# Substitutions in a minibinder against a SET domain methyltransferase

The target was a SET domain-containing protein-lysine N-methyltransferase from Mesorhizobium.

Target sequence: MAYRLFMAVGVRMRAKSTLRHSHQVEMRWAKGKGRGVYAREEIKKGSVIEVVPVIIIPVAEVHAWNSNFGLFDYVFNWEDGIMAIALGYGSLYNHSFLPNAKFSIGTELTITFSAIRRICAGAEITINYNGPPRSRAAMDFTVLE

Starting binder: MTEAEQLLAEIIEILGEAMRRHGEDPRSRRRIDRLLAFGIRWAENGNVEDLKWVRDMARQAAA

Predicted structure:
Amino acid sequence: MAYRLFMAVGVRMRAKSTLRHSHQVEMRWAKGKGRGVYAREEIKKGSVIEVVPVIIIPVAEVHAWNSNFGLFDYVFNWEDGIMAIALGYGSLYNHSFLPNAKFSIGTELTITFSAIRRICAGAEITINYNGPPRSRAAMDFTVLE
Amino acid sequence: MTEAEQLLAEIIEILGEAMRRHGEDPRSRRRIDRLLAFGIRWAENGNVEDLKWVRDMARQAAA
């Protein structure tokens, strides 16, 4: 019953902002850490770094993937039974248990990456791969040594 | 312990071994971190068959 209003307002108003490319970041090879995403300039706490589209991958298809880990190294846990590859720089961020950024699952098959504290120019931008938090139990598990 | 919880505990042990053996390799660390994240998430949901797959992948990562 509200579906018509949903489509008219949401799609038209948000379509352009869902594909937000960031000029604030760059990919670098970091000695001893491999490839990572780094801040080209200071990024303020709370600001959006990028909004990227995703490619949805049902878990059932993951079982057909090769044993060499290929694309698995880049997938996010999207929701129950579903994984996603994030476009833009989205699947390239490295993990930290003390991250300076987070990702948030959006509507319309997007992921938003945001700074959760100030990120200095030249600093690596990291996320917790087990985010976003779903419950306190999930958060307790993600604090591992 | 549920079967899912038992599987997660086993996965964590295997990934600990993988980290000891291969943790200086950045690609291996990324892989281990991904496997842990899926293990935790699927254990929350009780997804036993998916956890068995993660365990198989964890064994490969540790090899």

Binding was never measured; every structure and effect described here was a computed prediction.

## R34L

The first candidate carried R34L, in the binder's second helix, and the predicted effect was strongly negative. The arginine had rested against target F72, D73, Y74 and Y129 and hydrogen-bonded to the backbone of D73 and V75. Leucine's side chain cannot make such bonds, which may be why this binder could not be placed reliably. The starting design remained the template, the best design so far and the basis for the next candidate.

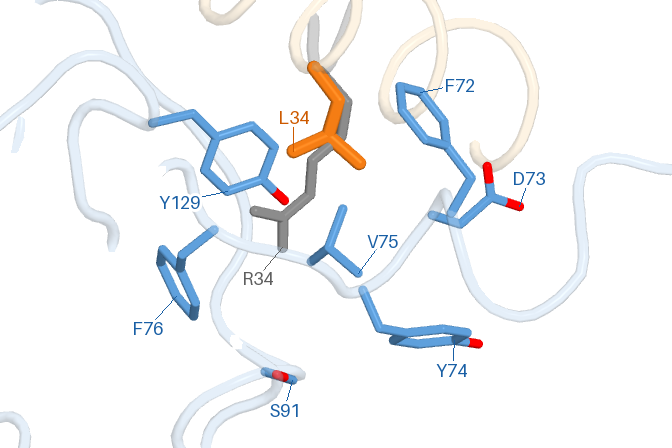
R34L overlaid on the starting pose, with the old side chain gray, the new one orange and target residues, including D73 and V75, blue. Only one of the repeated predictions is pictured each time, with dashes for its possible hydrogen bonds; the text counts only contacts that most of the models share.

## R34K/N45R

R34K/N45R, both in helix 2, had a large positive predicted effect. Lysine kept the bond to the target's V75 backbone but gave up the one to D73. Binder R45 only grazed target N77, E79 and D80, where asparagine had bonded to D80, and binder R30 gained a bond to the target's L92 backbone. Lysine may have fitted better, or R45 may have suited its acidic surroundings; neither was tested alone. This candidate became the template.

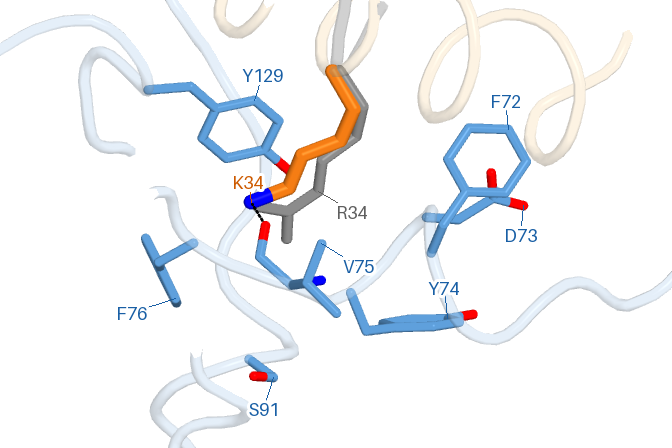
R34K among target D73, Y74, V75 and Y129.

## R41W/N47R

For R41W/N47R, the predicted effect was sharply negative. Binder R41, in helix 2, had touched target N77 and bonded to the N130 backbone, while the binder's loop residue N47 had only brushed target D80. No dependable pose emerged, and the pair was dropped.

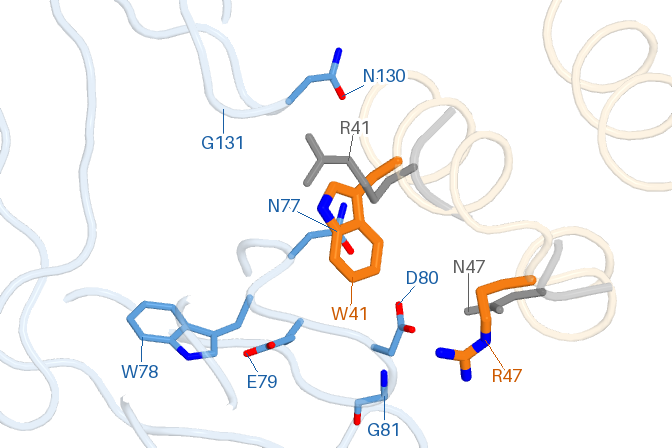
R41W/N47R near target N77, D80 and N130.

## R27E/D33Y/K34R/W53F

R27E/D33Y/K34R/W53F had a large negative predicted effect, and the template stood. In helix 2, glutamate replaced a salt bridge to target D73 with a potentially repulsive charge, tyrosine added bulk beside target H95 and Y129, and position 34 reverted to arginine. In helix 3, W53 had lain against target V62, H63 and F72. The new pose was uncertain, and no single substitution could be blamed.

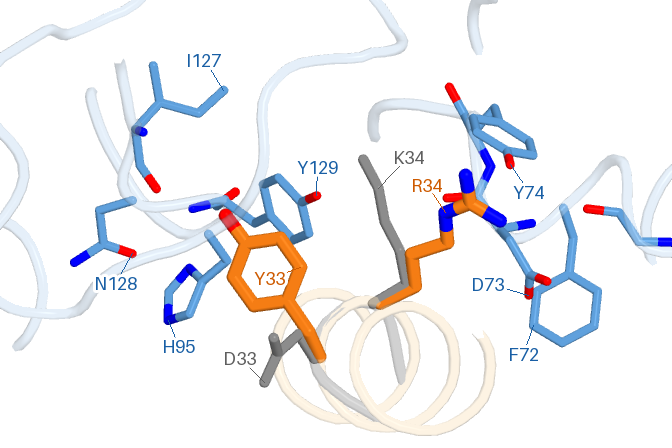
D33Y/K34R overlaid on the template's pose beside target D73, H95 and Y129.

## R41W

Alone, R41W had a strongly negative predicted effect. The binder's placement was again uncertain, so tryptophan was enough to account for the R41W/N47R result. Its rigid ring probably could not reproduce arginine's reach to the target's N130 backbone. The template kept R41.

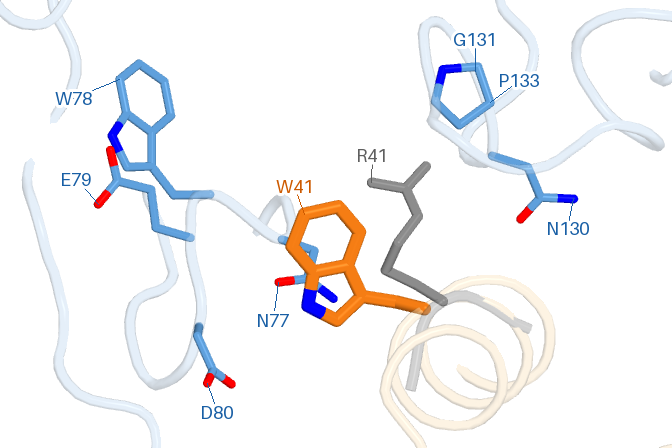
R41W overlaid on the template's pose near target N77 and N130.

## R27E/E44R/W53F/M57F

The predicted effect of R27E/E44R/W53F/M57F was heavily negative. The salt bridge from binder R27 to target D73 was again removed, and E44R put a positive charge near target R134, which glutamate had grazed. In helix 3, phenylalanines replaced W53, which had met target V62, H63 and F72, and M57, which had met target N66. No reliable pose distinguished these possible causes, and none of the substitutions was kept.

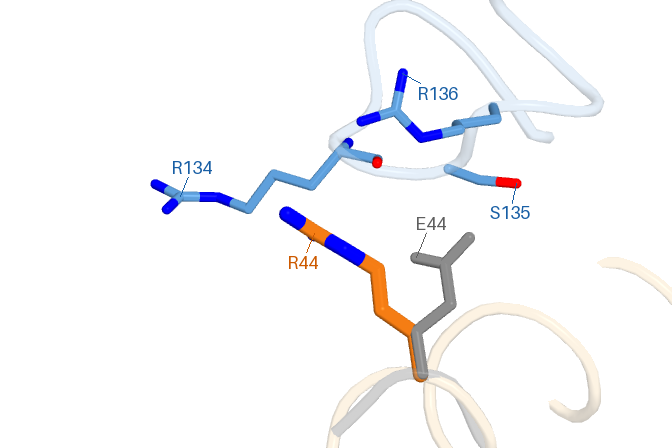
E44R overlaid on the template's pose near target R134 and R136.

## R30I/F38L/N47Y/W53H

R30I/F38L/N47Y/W53H gave a large negative predicted effect and was set aside. Binder R30, in helix 2, had bonded to the target backbone at D73, S91, L92 and Y93, and to N94 and Y129. Isoleucine could not supply that network, a plausible reason why the binder found no convincing position. However, binder F38 and W53, both against target F72, shrank at the same time, and N47 changed beside target D80.

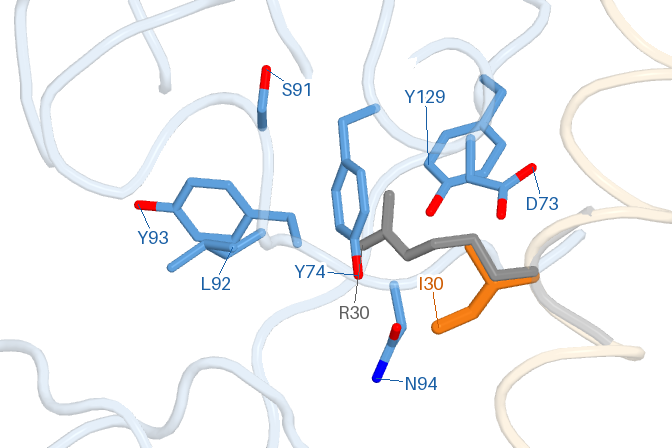
R30I overlaid on the template's pose among target D73, S91, Y93 and N94.

## F38H/R41F

With F38H/R41F, the predicted effect was strongly negative, leaving the template unchanged. Binder F38, in helix 2, had nestled against target F72, V75 and M83. Phenylalanine at 41 could not bond to the target's N130 backbone, which echoed the tryptophan result, but the pose was unreliable and this pair alone could not separate the two effects.

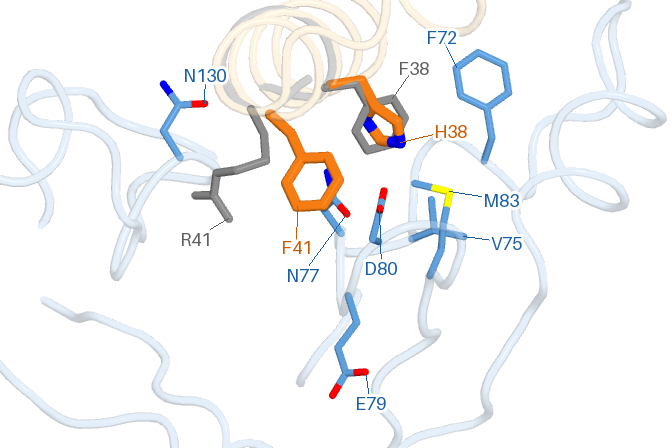
F38H/R41F overlaid on the template's pose near target F72, N77, M83 and N130.

## N47R

N47R by itself had an essentially neutral predicted effect. The loop arginine only skimmed target D80 and G81, consistent with a peripheral position. Binder W42 gained a bond to target N77, while binder R30 lost its bond to the target's L92 backbone. The template retained N47.

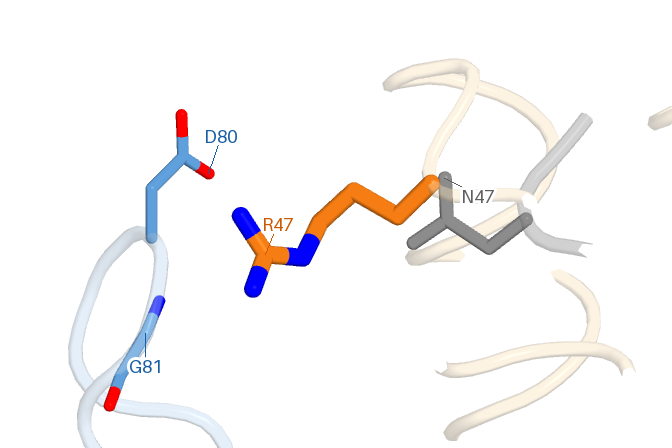
N47R beside target D80 and G81.

## F38H

For F38H alone, the predicted effect was positive. Histidine stayed against target V75 and M83, traded contact with F72 for F76, and hydrogen-bonded to N77, as binder R45 now did too. A ring able both to pack and to bond apparently suited this partly polar site, which pointed to R41F as the likely problem in the earlier pair. This candidate became the template.

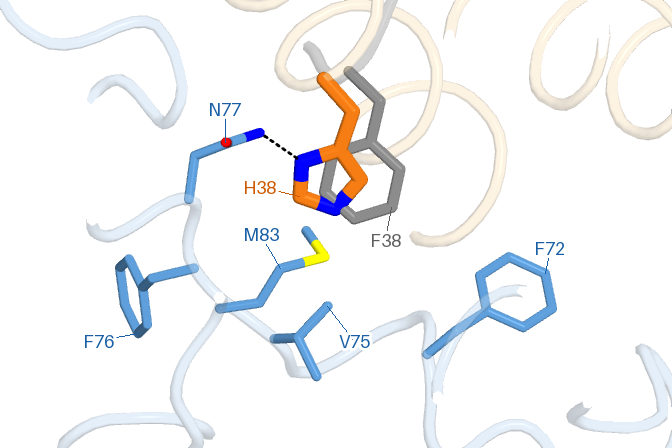
F38H among target V75, F76, N77 and M83.

## D50L/W53F

D50L/W53F, both in helix 3, had a sharply negative predicted effect. Leucine touched target V59 where aspartate had touched H63, phenylalanine kept tryptophan's contacts with target H63 and F72, and binder R45 lost its bond to target N77. Removing a polar partner from H63 may have mattered, but these modest shifts did not explain so large a drop. Neither substitution was carried forward.

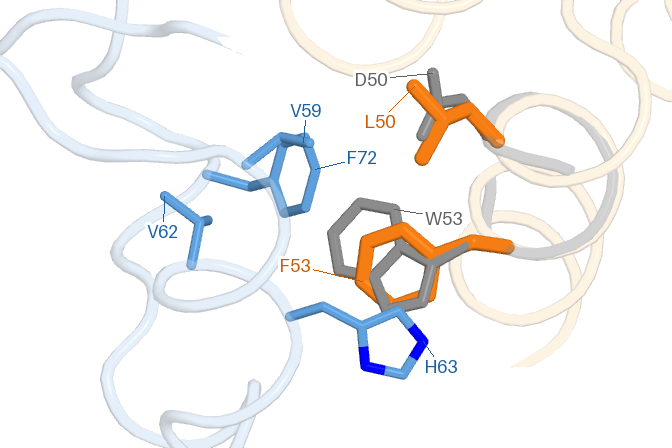
D50L/W53F near target V59, H63 and F72.

## R31H/D33N/I40T/W53L

R31H/D33N/I40T/W53L had a positive predicted effect and became the template. In helix 2, H31 leaned on target F69 and hydrogen-bonded to D73, replacing arginine's salt bridge there and its bond to the S67 backbone. Binder N33 stayed against target H95 and Y129 while shedding a negative charge near target E145, perhaps easing repulsion. Binder T40 settled against target N130, which isoleucine had only grazed, and L53 kept target H63 but lost F72.

Elsewhere, binder R27, K34 and L36 picked up target F69, F72 and F97, respectively, while K34 left target Y74 and H38 lost its bond to target N77. The gain could be credited only to the whole set.

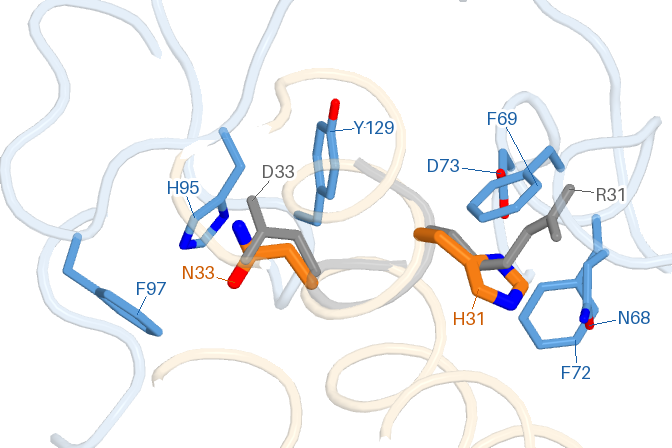
R31H/D33N near target F69, D73, H95 and Y129.

## N33Y/W42D/M57L/Q60E

The predicted effect of N33Y/W42D/M57L/Q60E was strongly negative, and the template stayed. Binder W42, in helix 2, had covered target V59, H63, F72 and M83, a largely nonpolar patch that probably suited aspartate poorly. Tyrosine may also have crowded target H95 and Y129. In helix 3, M57 had touched target N66 and F72, and Q60 had scarcely reached target N68. With no trustworthy pose, the cause remained open.

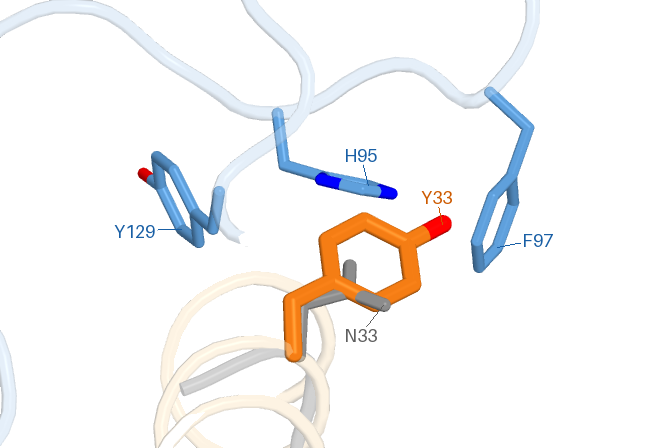
N33Y overlaid on the template's pose beside target H95, F97 and Y129.

## H31S/L35I/H38F/L53Q

H31S/L35I/H38F/L53Q produced a large negative predicted effect and was discarded. In the template, binder H38 now bonded to the target backbone at F72 and V75, which phenylalanine could not do. Serine removed the ring lying against target F69 and D73, and the two replaced leucines had touched target F72 and H63, respectively. Any of these changes might have left the placement uncertain.

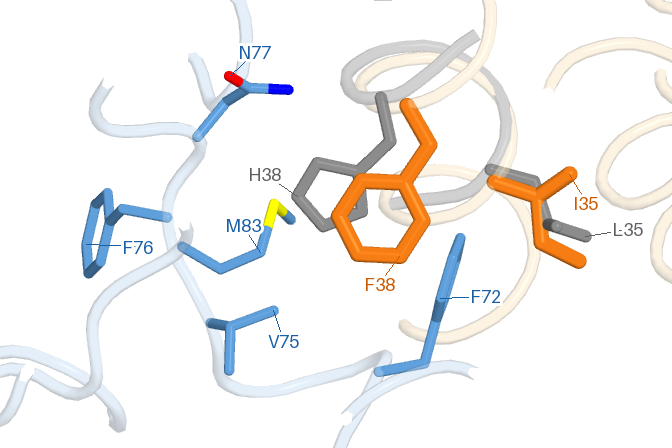
L35I/H38F overlaid on the template's pose near target F72, V75 and M83.

## R30H/H31F

For R30H/H31F, the predicted effect was heavily negative. Histidine was probably too short for R30's bonds to target D73, S91 through N94, and Y129, while phenylalanine could not keep H31's bond to target D73. The binder had no dependable pose, and the template kept both residues.

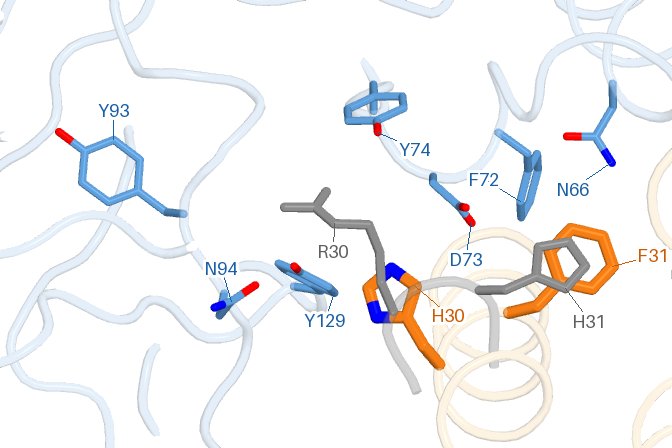
R30H/H31F near target D73, Y93, N94 and Y129.

## T40Y/W42N

T40Y/W42N had a strongly negative predicted effect and was not kept. Tyrosine still touched target N130, but asparagine made no lasting contact where tryptophan had covered target V59, H63, F72 and M83. Binder H38 also exchanged its bonds to the target's F72 and V75 backbone for one to N77. Losing the large ring seemed the likelier cause, although it was not isolated.

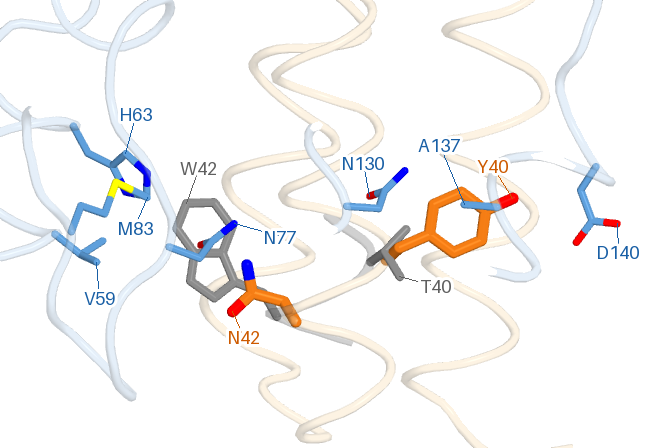
T40Y/W42N near target V59, H63, M83 and N130.

## H31S/R45P

With H31S/R45P, the predicted effect was sharply negative. Serine again removed the ring beside target F69 and D73. Proline replaced an arginine lying against the acidic target residues E79 and D80, and may have distorted the end of helix 2. The pose was too uncertain to tell these explanations apart, and the template remained.

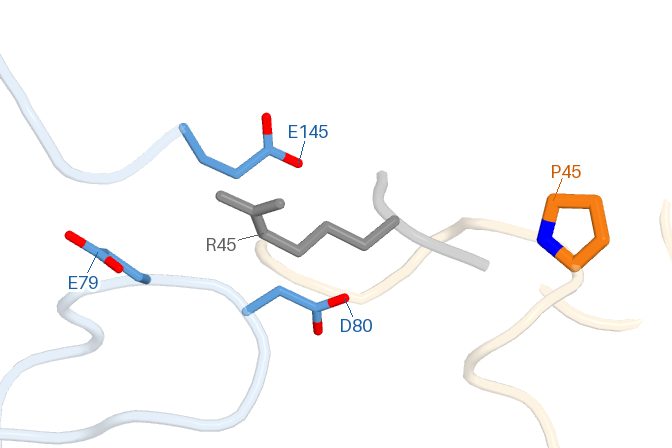
R45P overlaid on the template's pose near target E79 and D80.

## R31H/D33N/R34K/F38H/I40T/N45R/W53L

The best design overall carried R31H/D33N/R34K/F38H/I40T/N45R/W53L. Relative to the start, the predicted effect was strongly positive, and the interface was modelled with confidence.

Final binder: MTEAEQLLAEIIEILGEAMRRHGEDPRSRRHINKLLAHGTRWAERGNVEDLKLVRDMARQAAA

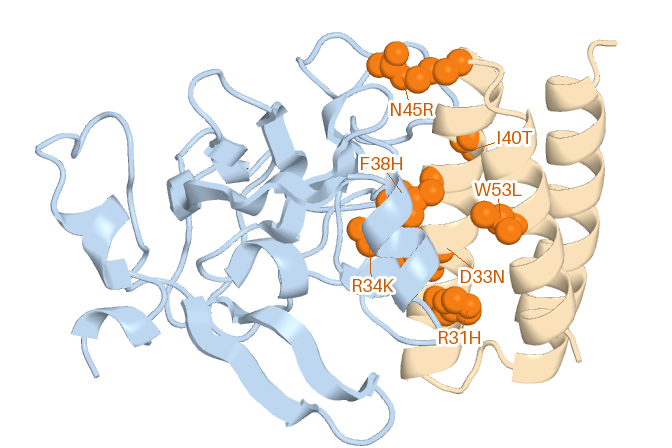
The final complex, with the target pale blue, the binder pale orange and side chains that differ from the start as orange spheres.

The predictions favored an interface carried by binder helix 2, with side chains that hydrogen-bonded to the target backbone. These were arginine at 30 for target D73 and S91 through Y93, lysine at 34 for target V75, histidine at 38 for target F72 and V75, and arginine at 41 for target N130. Only the gain from histidine at 38 was isolated.

On the weaker evidence of combined substitutions, they also favored tryptophan at 42 over the nonpolar patch, histidine at 31, small neutral polar residues at 33 and 40, arginine at 45 near the target's acids, and aspartate at 50 with leucine at 53 beside target H63. They argued most directly against leucine at 34 and tryptophan at 41. They also disfavored combinations that shortened binder R30, put a small polar residue at 42, placed an acid at 27 or a tyrosine at 33, or introduced proline at 45.